# Tuning an antibody against a bacterial four-helix bundle

The target was a bacterial four-helix bundle protein, and the starting binder was an antibody Fv.

Target: MRVWSGGVALAEAVYAATRTFPEDERFGLTSQLRRAAVSIPSNIAEGWGRGSRADYRRFVIVARGSLYEVETQLLLSHRFGFLAQEAYADLRNQTQALSRQLQAMVRSLSASPQSP

Starting design: VH: EVKLVESGGGLGQPGGSLRLSCATSGFTIGNSWMNWARQPPGKALEWLGFIAKISVDSTTEYSASVKGRFTISRDNSQGILYLQMNTLRAEDSATYYCARSRNGLLLYWGQGTSVTVSS VL: DVLMTQTPLSLPVSLGDQASISCRFSQSLLGEGGKFPIEWYLQKSGQSPKLLIYKTSNRFSGVPDRFSGSGSGTDFTLKISRVEAEDLGVYYCFQSLQLPYTFGGGTKLEIK

Computed backbone of the complex, before any changes:
């Protein structure tokens, strides 16, 4: 499942990037970013296990909300100087790619059952 | 082992052009942020610009001192980074370095190639 | 552009001395709670630069613990607790947070 794998990869990238955040952020942006990033693949997996398209769509929408939270927190991390220009550009590109996949998935789960 | 080797330096004339090459090995250049920097004899290092990863659309950025005159490009299949230097000035006389960066850190540098622009 | 001013330009020392090198930004654009990340590089004679410190205070792999970085706002410091012969060369501060990336003017650490 591509979108789930993309969510896992983003969570791994967020953990790597936040490893060198200031200790003062341990319970701030470090914690918030990691929690939001893990929530994305977690909600995709839970929705997939629910057994109805409506439930699956609902959990995918929650995952998309968590991705928007990650995007906001990455921007703040860059503006506070915790992420260099290059690291922020890499992560933003990754979140934008995943955002397109989640949006397509929500659209697909809203359509008739013969959709892929 | 990551290696970077600059070439193509030499004597240039004001208003002329030179193209520098940076041969790379030990990594996939299209998956890396690549930079050029220079150092005039006895002077400080100056960052000149970068070309981003393919996944970030190979976007380029330049320092004000070279913007509009220099162009960074790369051949992803051959693993070669280029610096096209147009409208050369005496101030462009320097040792030119290519560097691979990660998270904004310039971790791998070549040995440099010398450019002299005669007045 | 972010201008970075290093002082001193030349720092003569005896081996075993403590050394302190300063880097000051012309301006900081970070809001409250921000930490402007700077790097320190050492360039020995005839060599390309080597990373010493990243994100102001983190030593890069293999860098001896006699090197330490600190600072906040617009003022940053690299300290060497006991200078050894292998530490001689030119030190540069560097920032890659805001485009264009910039180096400081350099500080030459040399024997008296």
């Amino acid at each position: 499942m591509r979108v789930w794998s993309g969510g896992v990869a983003l969570a791994e990238a967020v953990y790597a990037a936040t490893r060198t955040f200031p200790e003062d952020e341990r319970f701030g942006l470090t914690s918030q970013l990691r929690r939001a990033a893990v929530s994305i693949p977690s909600n995709i997996a839970e929705g997939w296990g629910r057994g109805s398209r409506a439930d699956y769509r609902r959990f995918v929408i929650v995952a998309r909300g968590s991705l928007y939270e990650v995007e906001t927190q990455l921007l703040l991390s860059h503006r506070f100087g915790f992420l260099a220009q290059e690291a922020y550009a890499d992560l933003r590109n990754q979140t934008q790619a995943l955002s397109r996949q989640l949006q397509a998935m929500v659209r697909s789960l809203s359509a008739s059952p013969q959709s892929p | 082992e990551v290696k970077l080797v600059e070439s193509g330096g030499g004597l240039g004339q004001p208003g002329g052009s030179l193209r520098l090459s940076c041969a790379t090995s030990g990594f996939t250049i299209g998956n890396s942020w690549m930079n050029w920097a220079r150092q005039p004899p006895g002077k400080a290092l100056e960052w000149l610009g970068f070309i981003a990863k393919i996944s970030v659309d190979s976007t380029t950025e330049y320092s004000a001192s070279v913007k509009g005159r220099f162009t960074i490009s790369r051949d992803n299949s051959q693993g070669i980074l280029y610096l096209q230097m147009n409208t050369l000035r005496a101030e462009d006389s320097a040792t030119y370095y290519c560097a691979r960066s990660r998270n904004g850190l310039l971790l791998y540098w070549g040995q440099g190639t010398s450019v002299t622009v005669s007045s | 552009d972010v201008l970075m001013t290093q002082t001193p330009l030349s720092l003569p020392v005896s081996l075993g001395d403590q050394a302190s090198i300063s880097c000051r930004f012309s301006q900081s654009l970070l809001g409250e709670g921000g930490k402007f990340p700077i790097e320190w590089y050492l360039q020995k004679s005839g060599q390309s630069p080597k990373l010493l410190i990243y994100k102001t205070s983190n030593r890069f792999s293999g860098v001896p613990d006699r090197f330490s970085g600190s600072g906040s706002g617009t003022d940053f410091t690299l300290k060497i607790s006991r200078v050894e012969a292998e530490d001689l060369g030119v030190y540069y501060c560097f920032q890659s947070l805001q485009l264009p990336y910039t180096f400081g003017g350099g500080t030459k650490l040399e024997i008296k």

All structures were predicted, and every effect on binding reflects a model's assessment of the interface rather than a measurement. Binder residues are marked HC (heavy chain) or LC (light chain), numbered sequentially along each chain. Unmarked residues belong to the target.

The Fv sat across a target loop, G81 to A84, and the helix following it. On the helix, HC W33 packed against E86, A89 and D90, HC K53 formed a salt bridge with D90, and CDR-H3 hydrogen-bonded to E86. CDR-L3 cradled Q85, while all three light-chain CDRs met the loop and CDR-L2 also reached T20.

Each trial added substitutions to the template, the best design so far.

## Trial 1: HC S101W/N103D, LC Y54S

HC S101W/N103D with LC Y54S ranked far lower than the starting design. In CDR-H3, HC S101 and the HC N103 backbone had hydrogen-bonded to E86, while framework residue LC Y54 grazed T20. The variant could not be placed reliably. A bulky tryptophan and a negative charge beside E86 were both plausible culprits.

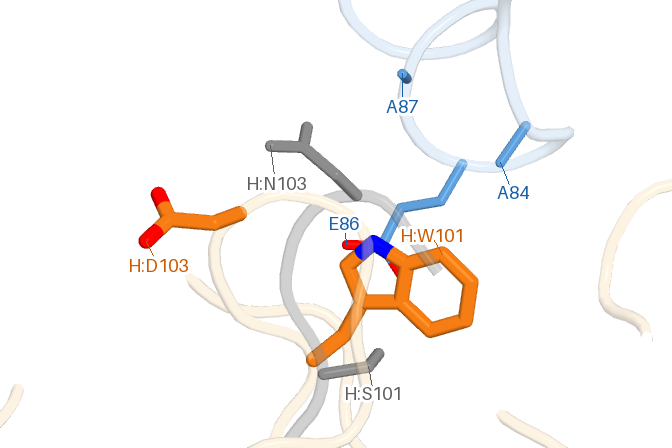
HC S101W/N103D laid onto the earlier pose near A84, E86 and A87, with old side chains gray, new ones orange and target residues blue. Only one of the repeated predictions is pictured each time, with dashes for its possible hydrogen bonds; only those that persist from model to model count as bonds in the text.

## Trial 2: HC K53R, LC K55R/L97V

HC K53R with LC K55R/L97V was predicted to bind better and became the template. In CDR-H2, HC R53 preserved the packing and salt bridge with D90. In CDR-L2, LC R55 gave up a hydrogen bond to T20 but bonded to the backbone of G81 as well as F82. Arginine's broad, donor-rich tip may suit the loop's carbonyls. The smaller LC V97 in CDR-L3 left H78 and stayed on G81.

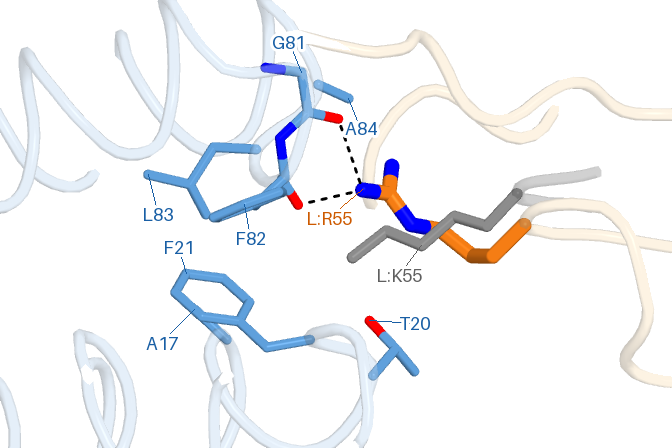
LC K55R beside T20, G81 and F82.

## Trial 3: HC R53K, LC R55K/S96A

With HC R53K and LC R55K/S96A, predicted affinity fell. HC K53 held the salt bridge, but both it and HC W33 stopped packing on D90. LC K55 exchanged the G81 bond for one to T20. In CDR-L3, LC A96 kept the backbone bond to Q85, so the visible losses pointed more toward the lysines.

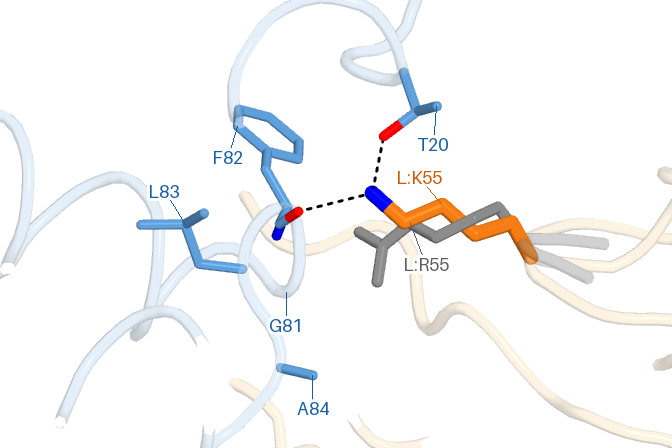
LC R55K near T20, G81 and F82.

## Trial 4: LC G33N/F36I/N58F

LC G33N/F36I/N58F outperformed the template in silico and replaced it. None of these positions had made a steady contact. Now, in CDR-L1, LC N33 packed on F80 and LC I36 brushed F80 and G81, while LC F58 in CDR-L2 rested against T20. Covering more surface around the loop probably helped, though no substitution could be credited alone.

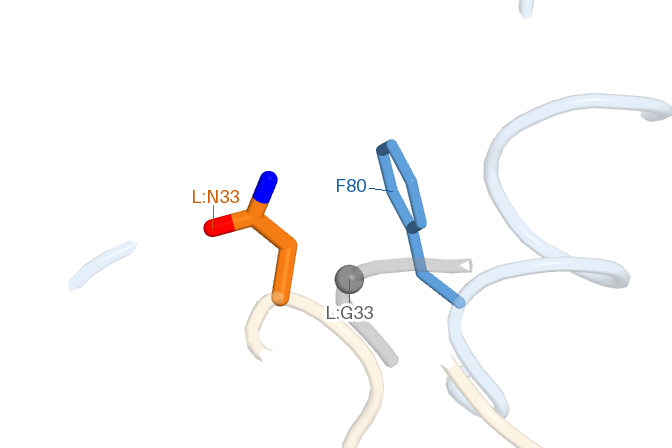
LC G33N next to F80.

## Trial 5: HC R53K, LC R55K/F58N

The combination of HC R53K and LC R55K/F58N was expected to hurt binding. HC K53 retained its D90 contacts, but LC K55 again traded G81 for a T20 hydrogen bond, and LC N58 lost the packing that the aromatic ring had provided on T20. A new contact between LC L30 and R79 apparently did not compensate.

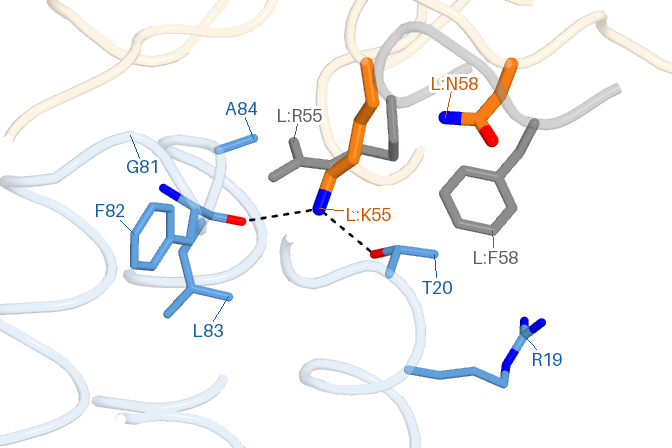
LC R55K/F58N around T20, G81 and F82.

## Trial 6: HC R53K, LC R55K/V97T

Predicted affinity dropped sharply with HC R53K and LC R55K/V97T. The lysines behaved as in trial 5. Where LC V97 had packed on G81, threonine only skimmed it and its neighbours, although LC P37 gained contact there. Threonine resembles valine in shape, so its hydroxyl may have been unwelcome in a spot suited to nonpolar packing.

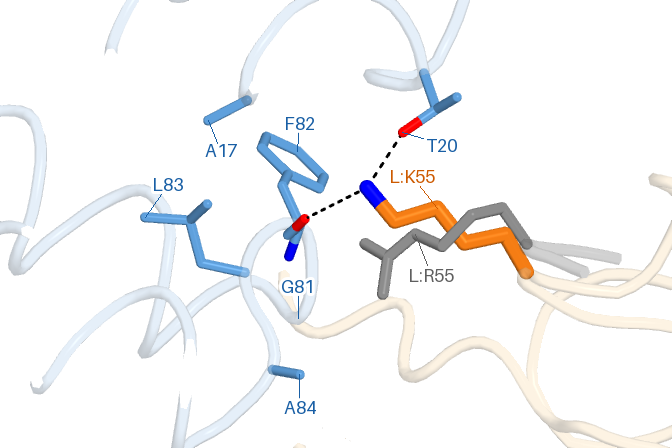
LC R55K with T20 and the loop from G81 to A84.

## Trial 7: HC R102K, LC G34V

HC R102K with LC G34V ranked higher, and both were carried forward. HC K102 in CDR-H3 lay at the fringe of E86, as the arginine had. In CDR-L1, LC V34 extended glycine's faint contact with F80 to R79 and G81. Valine may have restrained the CDR, but these light contacts did not clearly explain the gain.

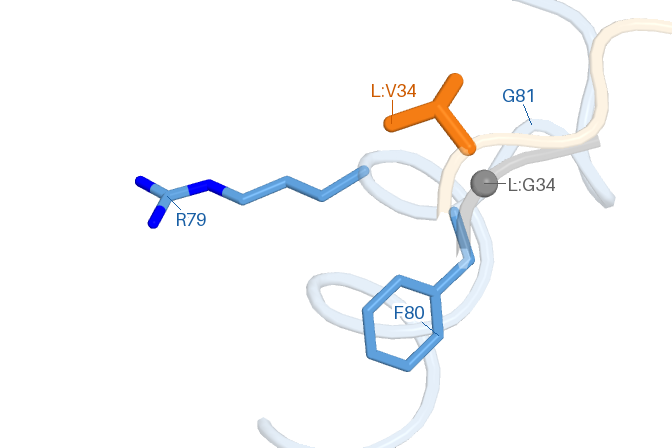
LC G34V alongside R79, F80 and G81.

## Trial 8: LC I36F/L99M

LC I36F/L99M underperformed in silico. LC M99 in CDR-L3 packed on Q85 as leucine had, and LC F36 grazed F80 instead of G81. Contacts appeared at P22, G81 and F82, but HC F50 lost Q85 and LC V97 lost G81. The larger ring or the more flexible methionine may have unsettled the surrounding fit.

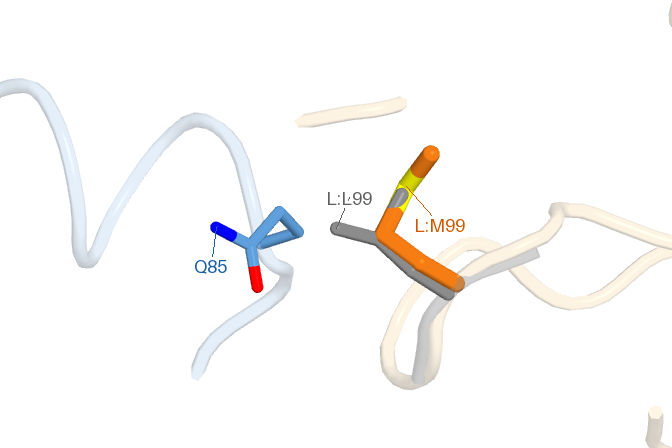
LC L99M against Q85.

## Trial 9: HC W33I/S101D, LC I36V

HC W33I/S101D with LC I36V was predicted to bind far worse, and no dependable pose emerged. Isoleucine could supply neither the broad CDR-H1 ring that had covered E86, A89 and D90 nor its hydrogen bond to D90. HC S101D put a carboxylate where a hydroxyl had bonded to E86. Either seemed more damaging than trimming the peripheral LC I36.

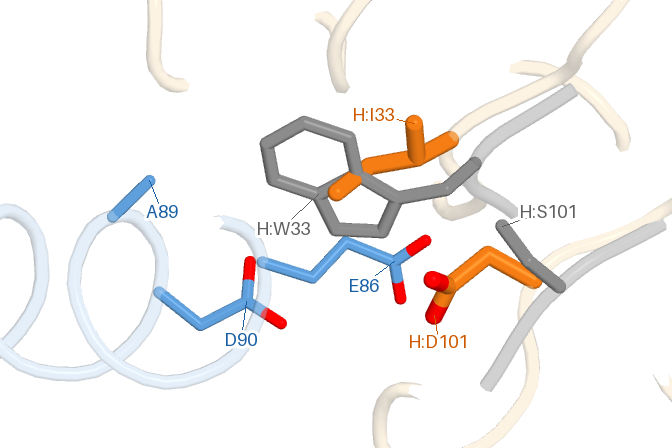
HC W33I/S101D laid onto the earlier pose beside E86, A89 and D90.

## Trial 10: HC N103S, LC L99E/Y101N

HC N103S with LC L99E/Y101N ranked about level with the template, which was kept. HC S103 preserved the backbone bond to E86. In CDR-L3, packing on Q85 faded at both positions, but LC N101 and HC E61 now hydrogen-bonded to it. Polar partners for the glutamine's amide appeared to offset the lost packing.

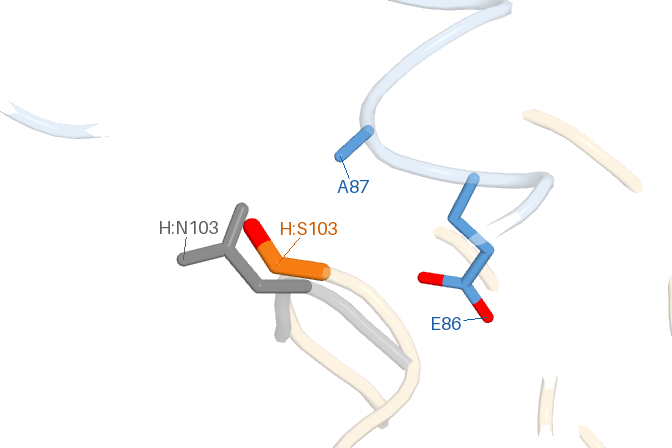
HC N103S near E86 and A87.

## Trial 11: HC W33N/S55Q/K102N

HC W33N/S55Q/K102N ranked far lower, and the binder shifted on the target. HC N33 offered only a hydrogen bond to E86 in place of tryptophan's wide footprint. In CDR-H2, HC Q55 lost the backbone bond to N93. HC N102 moved from E86 to T20, HC S101 released E86, and HC R53 stopped packing on D90. The tryptophan may have been holding the heavy chain in register.

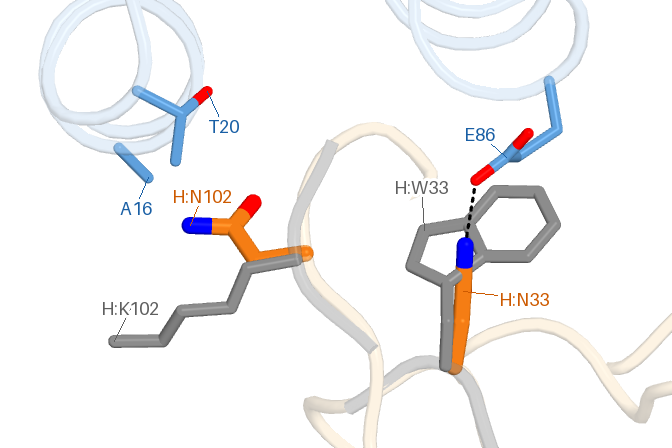
HC W33N/K102N with A16, T20 and E86, the old binder laid onto the new pose.

## Trial 12: HC S55D/G104R, LC I36F

HC S55D/G104R with LC I36F was expected to hurt badly, and the model found no convincing placement. The backbones of HC S55 and HC G104 had bonded to N93 and E86 respectively, while LC I36 had grazed G81. Arginine might complement E86 in charge, but could have been too large for this close CDR-H3 approach. The other two substitutions remained suspects as well.

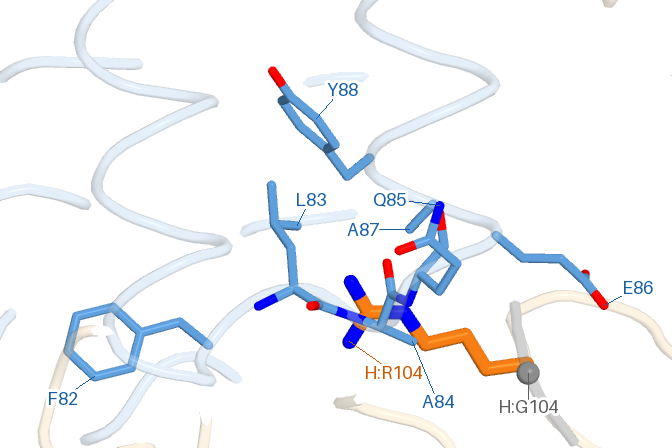
HC G104R laid onto the earlier pose among F82 to Y88.

## Trial 13: HC N103L, LC S96D/V97M

With HC N103L and LC S96D/V97M, predicted affinity fell steeply. HC L103 and LC D96 kept their backbone bonds, and the leucine added packing on A87. However, LC M97 moved from G81 to A84, HC F50 left Q85, and LC R55 lost its F82 bond. The longer methionine or the new charge may have disturbed the light chain's seat on the loop.

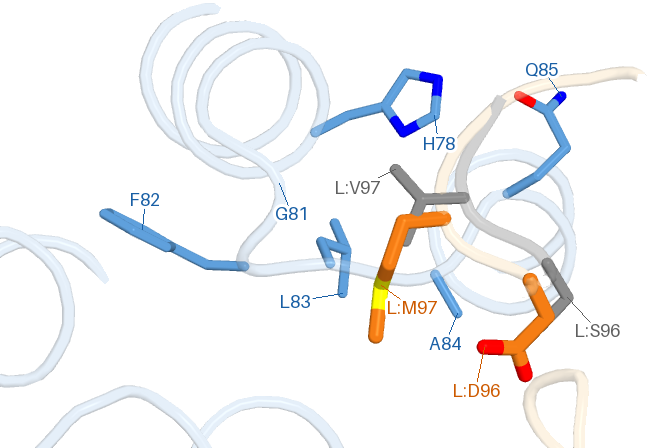
LC S96D/V97M near G81, A84 and Q85.

## Trial 14: LC K35R/S96E/V97F

LC K35R/S96E/V97F was predicted to bind worse. In the template, LC K35 of CDR-L1 made a salt bridge with D24 and a backbone bond with F80. Arginine kept both, adding a bridge to E25 and packing on P22 and F82. LC E96 and LC F97 held their predecessors' contacts. Yet HC F50 again lost Q85 and LC R55 lost F82, suggesting that a bulkier, charged CDR-L3 cost more than the arginine offered.

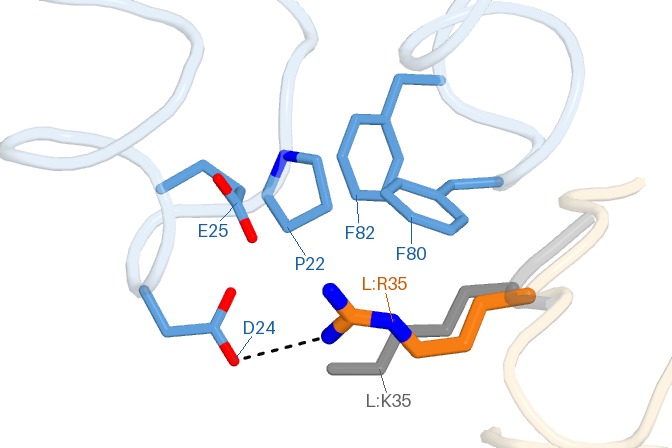
LC K35R among P22, D24, E25, F80 and F82.

## Trial 15: HC S55D/S101E, LC L99R

HC S55D/S101E with LC L99R underperformed heavily in silico, leaving the pose uncertain. The replaced residues had engaged N93, E86 and Q85 respectively. Two added carboxylates facing a helix that carried E86 and D90 made repulsion a reasonable explanation, though the arginine's effect could not be separated.

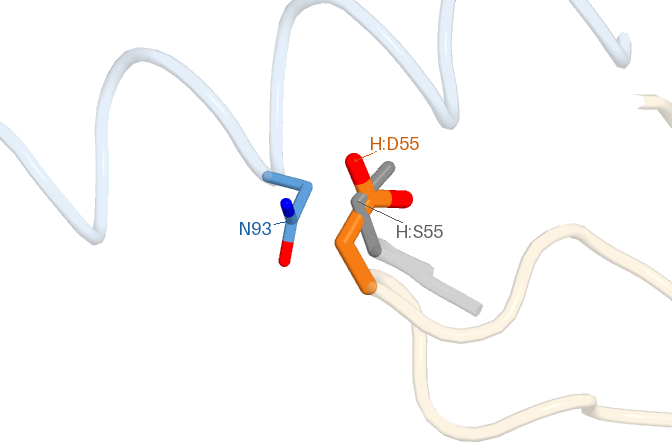
HC S55D laid onto the earlier pose next to N93.

## Trial 16: HC G104D, LC Y54N

HC G104D with LC Y54N ranked lower. HC D104 kept glycine's bond to E86, packed on A84 and E86, and bonded to the backbone of Q85, E86 and A87. But its charge sat close to E86, and HC N103 lost its bond there. LC N54 also gave up a faint T20 contact. Repulsion may have outweighed the extra hydrogen bonds.

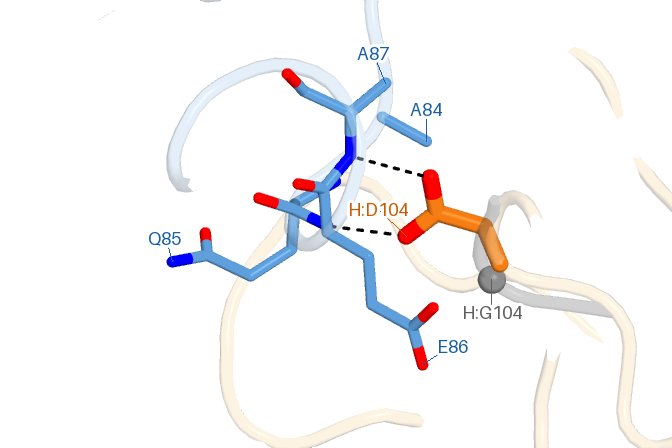
HC G104D beside A84, Q85, E86 and A87.

## Trial 17: LC V34G/R55K/S96A

LC V34G/R55K/S96A was predicted to bind much worse. LC G34 no longer reached G81, LC K55 kept the F82 bond and added one to T20, and LC A96 retained its Q85 bond. These modest changes did not explain the size of the drop. The losses elsewhere, LC K35's bridge to D24 and HC F50's packing on Q85, may have mattered more.

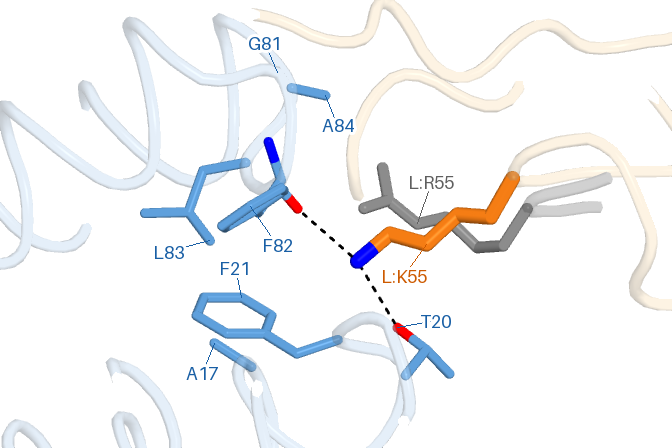
LC R55K close to T20, G81 and F82.

## The best design

The trial 7 design was the best overall. It carried HC K53R/R102K and LC G33N/G34V/F36I/K55R/N58F/L97V, ranked far higher than the start, and had a confidently predicted interface.

Final design: VH: EVKLVESGGGLGQPGGSLRLSCATSGFTIGNSWMNWARQPPGKALEWLGFIARISVDSTTEYSASVKGRFTISRDNSQGILYLQMNTLRAEDSATYYCARSKNGLLLYWGQGTSVTVSS VL: DVLMTQTPLSLPVSLGDQASISCRFSQSLLGENVKIPIEWYLQKSGQSPKLLIYRTSFRFSGVPDRFSGSGSGTDFTLKISRVEAEDLGVYYCFQSVQLPYTFGGGTKLEIK

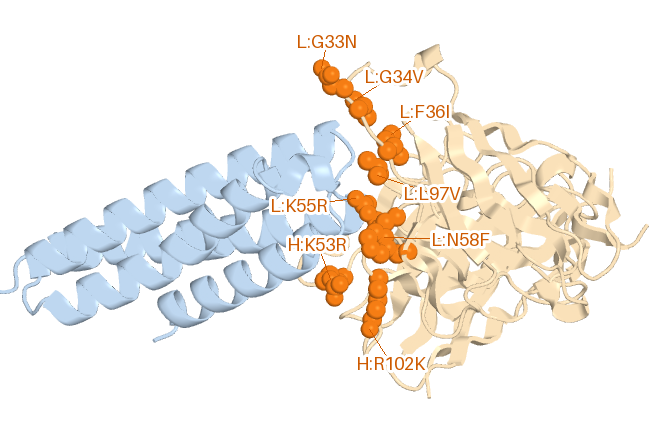
The final complex, with the target pale blue, the binder pale orange and side chains that differ from the start as orange spheres.

## What this target wants

Substitutions always came in groups, so these preferences are inferred from patterns.

On the acidic helix, the predictions favored tryptophan at HC 33 over E86, A89 and D90, arginine at HC 53 for D90, and serine at HC 55 by N93. Facing E86, they favored a small hydroxyl at HC 101, a small polar residue at HC 103 and glycine at HC 104.

Around the loop, they favored arginine at LC 55 for the backbone, phenylalanine at LC 58 on T20, compact nonpolar valine at LC 97 on G81, and a positive charge at LC 35 for D24. Serine at LC 96 was preferred, while Q85 accepted either packing or hydrogen-bonding partners. Every variant that lost HC F50's contact with Q85 ranked lower.

The predictions argued against adding acidic heavy-chain residues near E86 and D90, shrinking HC W33, enlarging HC 101 or HC 104, and returning the two arginines to lysine. Extra contacts at one position were a poor guide when established ones disappeared elsewhere.